# Designing a minibinder against a cupin from Natronobacterium gregoryi

Target sequence: MPDPEPLLRSSEEIEYESVDAADGLQKGVLLDDSHGAPNFALRRFVLEPGTDVPAHTNEVEHEQYVLEGEYTVGIGDEEYELSAGDSLLVPAGTVHWYRNESDNPGAFLCAVPNGDDEIVLQDSQ

Starting binder sequence: SLDFRDYAGMKVEKPDEVADEILKEMLKKLNAELVDKKAERDGDTLTVRVVLRDKEKGKEKVISIIFVRDKDGLYTVYIRIPN

Backbone model:
């Protein structure tokens, strides 16, 4: 295994892809094990205006930092409004959803353990 | 209208038929073609694993439709999607 090197990736290098769990949900992988980061992946998610991410779980914990916008997260019976500078922990197996009802994009930084992260959709409206 | 994601959480009696309905809507919504489909029953769980190819970009992805049977014979639908 080659020794990891310092790496800078410009914002323009990041390729965003739609996440099939919701229309308007985009994911950009910033750094992960493919870039030499051995422990966790750092990702940026975008919630386009009007995005509704249905209730789901993940098998790993998600640690999040809100970069821009204002949007709602639902966890259990509680709803929280998030805005830039907020931090959120979603423990593994916790049912949660997101809703961006604003006319502006929302975005958050997300750290997860390296490996596969999957969304398990559970509810319909 | 029913998007394939709207089936998540539903309780159904006929998982094989519902799996076909979900797959049809999934291919349409995702503009994808079916590459492979495998079903596996393990106890009260039926898992239908599909490999899809995005028609526009050619990328392959795996989505699973999961049915978990309760004591009344109804199955709850889950959909596992790459993140």

All structures and outcomes here are computed predictions, and none was checked by experiment.

## 1. Arg5Met + Asp6Asn + Ala8Ser

Arg5Met + Asp6Asn + Ala8Ser produced a large predicted loss. In the starting binder, Arg5 formed a salt bridge with target Asp23 and a hydrogen bond to the backbone of Asp20, neither of which a methionine side chain can replace. Binder Ala8 lay against target Leu121 and Gln122, while Asp6 had no consistent partner. The mutant could not be placed reliably on the target, so its contacts are unknown.

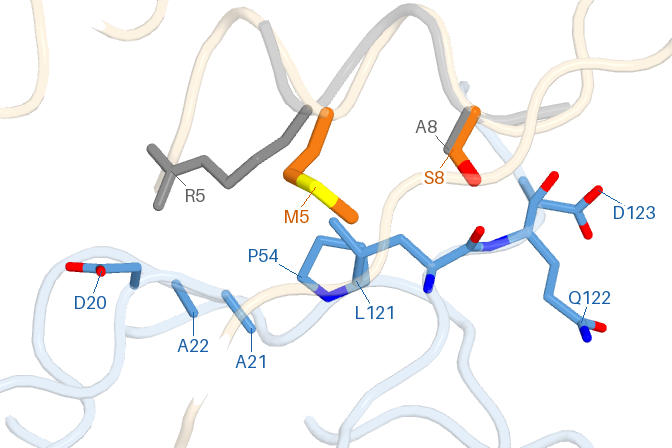
Arg5Met and Ala8Ser overlaid on the starting pose near target Asp20, Ala21, Leu121 and Gln122, with old side chains gray, new ones orange and target residues blue. These views use one predicted model apiece and draw its polar contacts as dashes; the description keeps to bonds found in a majority of the models.

## 2. Lys59Met + Tyr78Glu + Asn83Leu

Lys59Met + Tyr78Glu + Asn83Leu gave a predicted gain and became the parent sequence. At the binder's C-terminus, Leu83 kept the backbone hydrogen bonds to target Lys27 and Asp117. It gave up asparagine's side-chain bond to Asp117 but added target Val19 to its nonpolar neighbors Phe45 and Ile119, a setting that plausibly suits leucine.

On the binder's strands, Met59 lost the salt bridge to target Glu17, and Glu78 touched Val120 but no longer Gln122. Binder Arg80 gained a salt bridge to target Glu59. No single mutation could be credited.

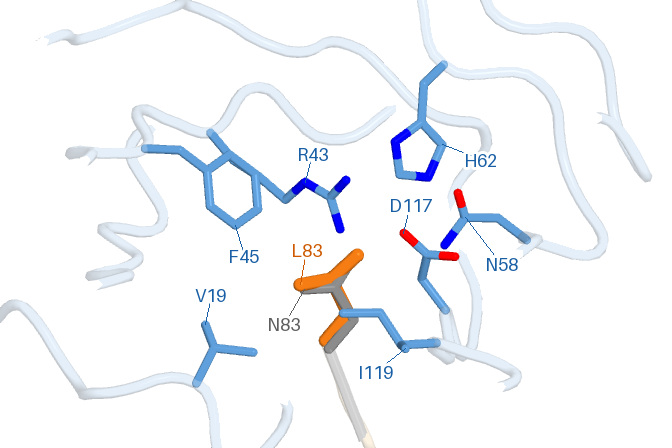
Asn83Leu among target Val19, Phe45, Asp117 and Ile119.

## 3. Leu30Lys + Arg80Lys + Ile81Val

With Leu30Lys + Arg80Lys + Ile81Val, the predicted loss was large. Lys30, on the binder's first helix, gained a salt bridge to target Asp20, but neighboring Lys29 lost its own to Asp23. On the binder's last strand, Lys80 still paired with target Glu59 but let go of Glu118. The shorter Val81 touched target Ile119 and no longer reached Asp20, Ala21 or Leu121, so conservative substitutions may have cost important packing.

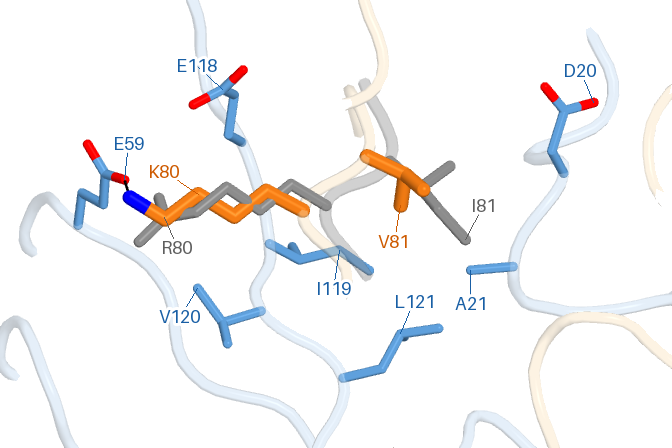
Ile81Val and Arg80Lys near target Ala21, Glu59, Glu118 and Leu121.

## 4. Ala8Met

Ala8Met alone caused a large predicted loss. This binder loop residue kept its contact with target Leu121 and added Gln122, while binder Leu83 lost touch with target Glu118. Those small differences do not explain the outcome, though the position may have little room for a long side chain.

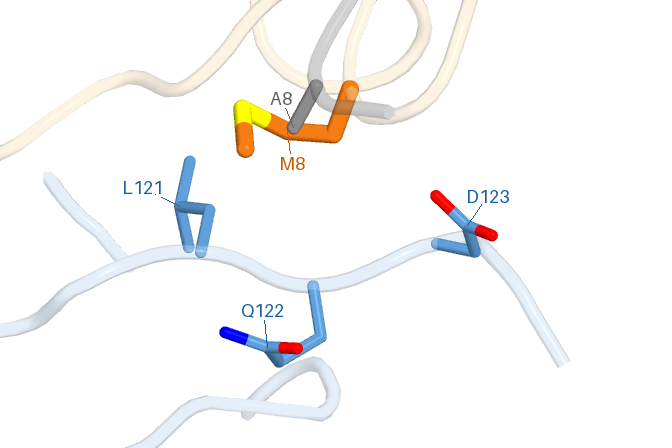
Ala8Met beside target Leu121, Gln122 and Asp123.

## 5. Leu83Trp

Leu83Trp led to a predicted loss. The indole reached further into the target, adding Ala21, Leu25, Val53, His56 and His62, and the residue's backbone gained a hydrogen bond to Arg43. However, binder Ile81 came away from target Ala21. Accommodating so large a ring may have disturbed the adjoining strand.

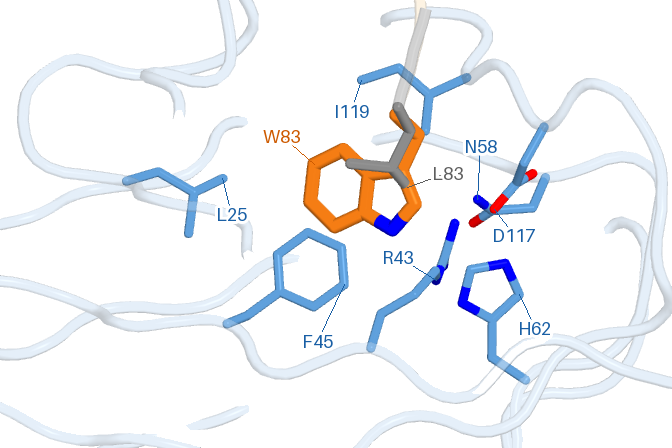
Leu83Trp near target Leu25, Arg43, Phe45 and His62.

## 6. Arg5Trp + Lys29His + Lys61His

A predicted loss followed Arg5Trp + Lys29His + Lys61His. Trp5 still rested on target Ala21 and Leu121, but lacked arginine's salt bridge to Asp23 and its hydrogen bonds to the Asp20 and Ala21 backbone. Binder His29 and His61 made hydrogen bonds to target Asp23 and Asp20, respectively, where the lysines had made salt bridges. Histidine is mostly neutral, so the three mutations together probably left this acidic loop short of positive partners.

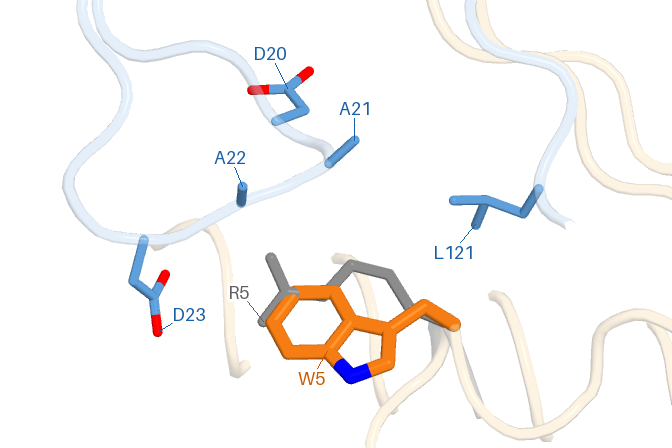
Arg5Trp beside target Asp20, Ala21, Asp23 and Leu121.

## 7. Leu30Gln + Ile79Leu + Pro82Asn

Leu30Gln + Ile79Leu + Pro82Asn came out as a large predicted loss. Gln30 traded nonpolar contact with target Asp20 for a hydrogen bond. On the binder's last strand, Leu79 kept both backbone and side-chain contact with target Leu121, and Asn82, like the proline, only grazed the target. Binder Ile81 lost target Ala21, and Leu83 lost Val19 and Glu118. Replacing the rigid proline may have loosened the C-terminus, but that effect was not isolated.

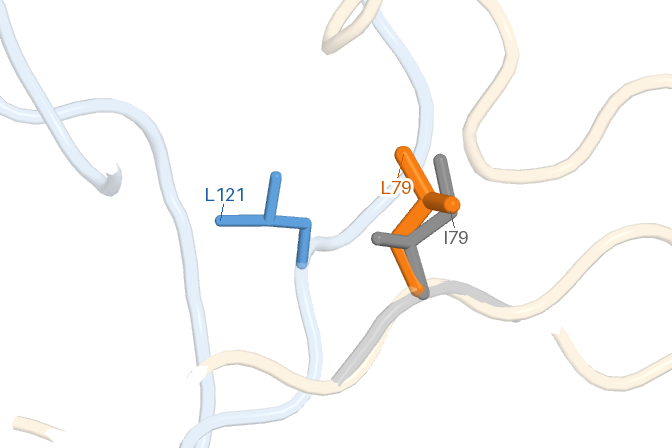
Ile79Leu against target Leu121.

## 8. Ala8Pro + Arg80Tyr + Ile81Leu

Ala8Pro + Arg80Tyr + Ile81Leu brought a large predicted loss. Tyr80 lay against target Glu118 and Val120, but without a charge it could not keep the salt bridges to Glu59 and Glu118. Leu81 preserved isoleucine's contacts and added target Ile119, while Pro8 added Gln122. Binder Glu78 also left target Val120. The missing charge is a plausible cause, as is proline's constraint on the binder loop.

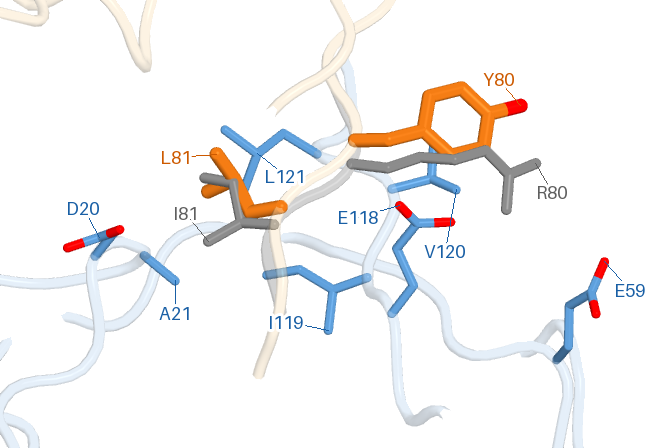
Ile81Leu and Arg80Tyr near target Glu59, Glu118, Ile119 and Val120.

## 9. Leu30Glu + Lys57Glu + Ile79Phe

The predicted loss from Leu30Glu + Lys57Glu + Ile79Phe was large. Glu30 put a negative charge beside target Asp20, where leucine had made nonpolar contact, and repulsion probably contributed. In a binder loop, Glu57 lost lysine's marginal contact with target Tyr16. Phe79 still met target Leu121, but its bulk may have shifted the strand, since binder Arg80 lost its salt bridge to target Glu118 and Ile81 lost Ala21.

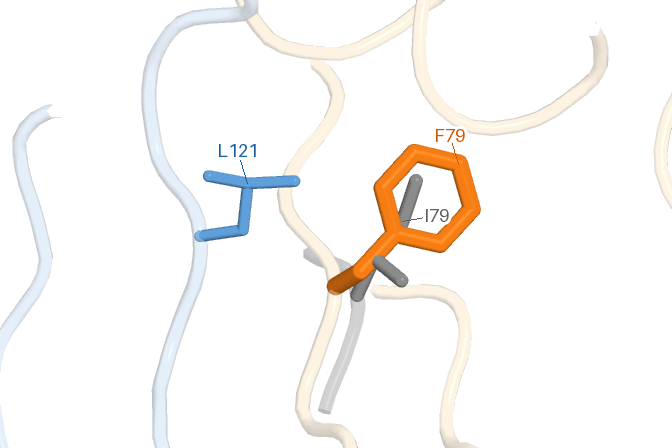
Ile79Phe against target Leu121.

## 10. Ala8Val + Glu78Val + Arg80Tyr

Ala8Val + Glu78Val + Arg80Tyr resulted in a large predicted loss. Val8 added target Gln122, but Val78 hardly reached Val120. Tyr80 gave up both salt bridges and touched only target Val120, and binder Arg5 lost its hydrogen bond to target Asp20. As in design 8, enlarging residue 8 and neutralizing residue 80 came together, so their effects could not be separated.

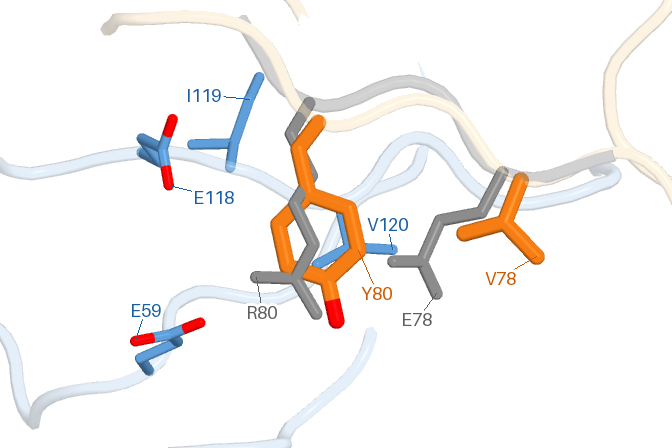
Arg80Tyr and Glu78Val near target Glu59, Glu118 and Val120.

## 11. Glu78Tyr

Glu78Tyr yielded a predicted gain and was carried forward as the parent sequence. The restored tyrosine spanned target Val120 and Gln122, whereas glutamate had reached only Val120. Binder Ala8 regained target Gln122 and Ile81 picked up Ile119, although Leu83 lost Val19 and Glu118. A broad ring probably covers this strand surface better than a carboxylate does. In hindsight, design 2 seems to have gained despite Tyr78Glu.

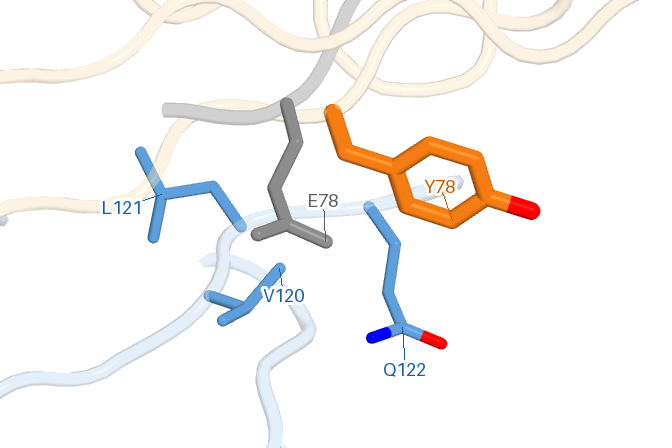
Glu78Tyr beside target Val120, Leu121 and Gln122.

## 12. Arg5Lys + Ala8Glu + Val77Trp

For Arg5Lys + Ala8Glu + Val77Trp, the result was a large predicted loss. No dependable binding geometry emerged, so explanations rest on the parent sequence. Lysine kept the charge of binder Arg5 but lacked the guanidinium group suited to bridging target Asp20 and Asp23. Glu8 introduced size and charge where alanine had met target Leu121 and Gln122. Trp77 added considerable bulk to a strand position that had only brushed target Leu121.

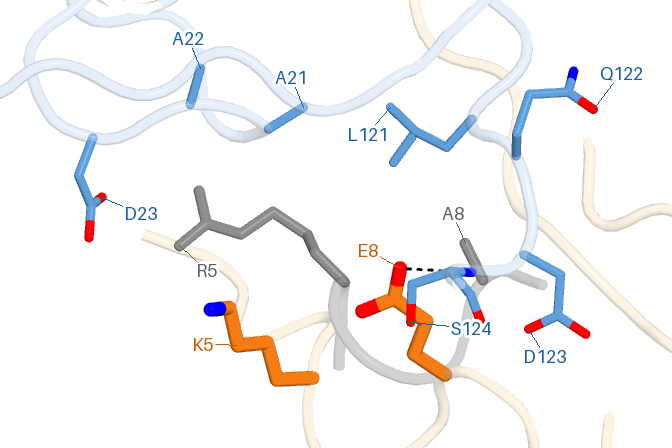
Ala8Glu and Arg5Lys near target Asp23, Leu121, Gln122 and Asp123.

## 13. Ile79Met

On its own, Ile79Met gave a large predicted loss. The backbone hydrogen bond to target Leu121 survived, but the side-chain contact did not. Binder Ile81 also lost target Asp20 and Ala21, and Lys57 lost a salt bridge to target Glu17 present in the parent sequence. Isoleucine's β-branched shape may hold this strand in place, which would also fit the losses in designs carrying leucine or phenylalanine here.

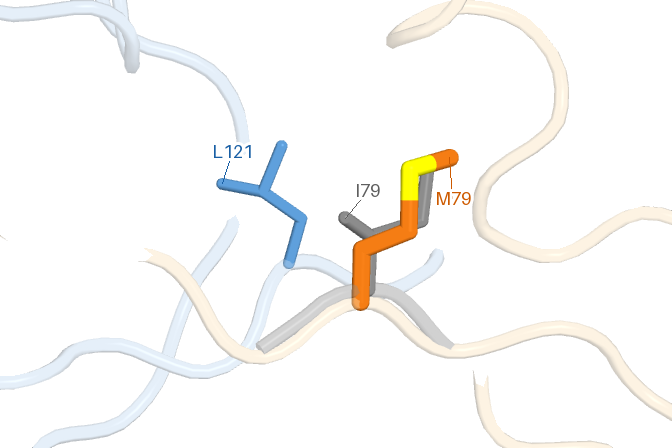
Ile79Met beside target Leu121.

## 14. Ile81Phe

Ile81Phe registered as a predicted loss. The ring kept isoleucine's contacts with target Asp20, Ala21, Ile119 and Leu121, along with the backbone bond to Ile119. Binder Leu83 regained target Val19 and Glu118, but Ile79 came off Leu121. The two isoleucines shared that target leucine, so enlarging one may have displaced the other.

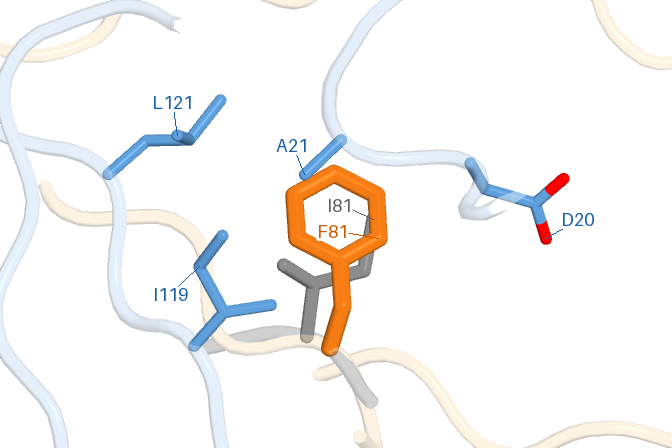
Ile81Phe among target Asp20, Ala21, Ile119 and Leu121.

## 15. Arg80Glu

The charge reversal Arg80Glu produced a large predicted loss. Glutamate still lay against target Glu118 and Val120, but now brought a negative charge close to Glu59 and Glu118. Arg80 showed no salt bridge in this parent sequence, so new repulsion is a likelier explanation than a broken ion pair.

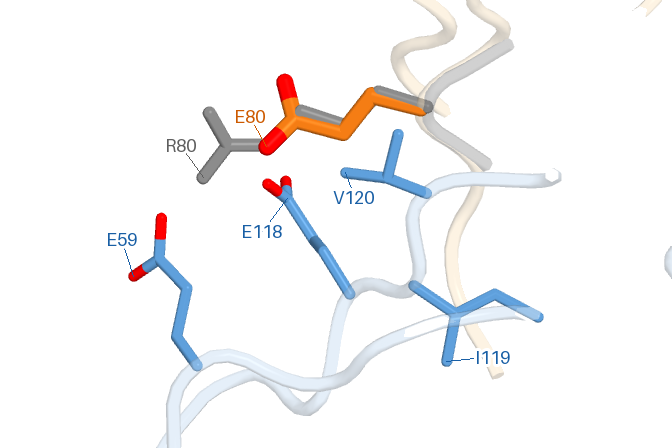
Arg80Glu near target Glu59, Glu118 and Val120.

## 16. Leu83Ala

Shortening the terminal side chain with Leu83Ala meant a predicted loss. The backbone bonds to target Lys27 and Asp117 remained, and alanine touched Glu118, but it could not reach Phe45. Binder Ile81 also lost target Ile119, and Lys57 its salt bridge to Glu17. With tryptophan also disfavored, the site appeared to suit a medium-sized nonpolar residue.

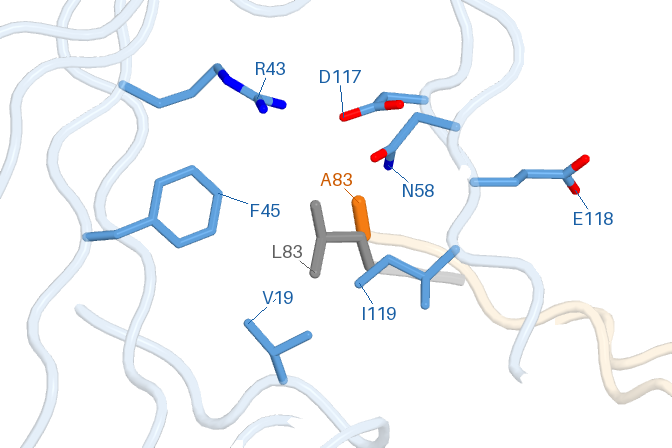
Leu83Ala near target Phe45, Asp117, Glu118 and Ile119.

## The final design and what the predictions favor

Design 11 was the best overall. It differed from the start by Lys59Met + Asn83Leu, which together gave a predicted gain and a confidently modelled interface.

Final binder sequence: SLDFRDYAGMKVEKPDEVADEILKEMLKKLNAELVDKKAERDGDTLTVRVVLRDKEKGMEKVISIIFVRDKDGLYTVYIRIPL

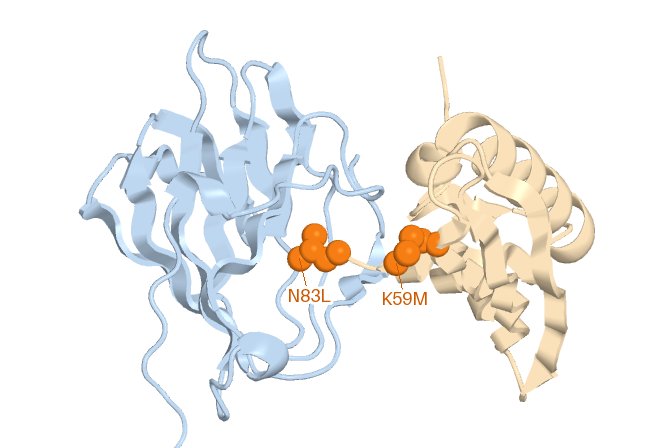
The whole final complex, with the target pale blue, the binder pale orange and side chains that differ from the start as orange spheres.

The predictions favored a binder strand paired with the target's Ile119 to Leu121 segment through the backbones of Ile81 and Ile79. Isoleucine was preferred at both positions, flanking target Leu121. Binder position 78 did best with tyrosine across target Val120 and Gln122, and position 80 with arginine near the target's glutamates. At position 83, leucine reached target Phe45 while its backbone held Lys27 and Asp117.

The target's acidic loop appeared to want positive partners, with binder Arg5 and Lys29 at Asp23 and Lys61 at Asp20, alongside nonpolar Leu30. That evidence came only from combined mutations. Binder position 8 was best left as alanine.

The predictions argued against acidic side chains facing the target's carboxylates, extra bulk at binder positions 8, 81 and 83, and trimming residue 83 to alanine. Added contacts did not by themselves bring a predicted gain.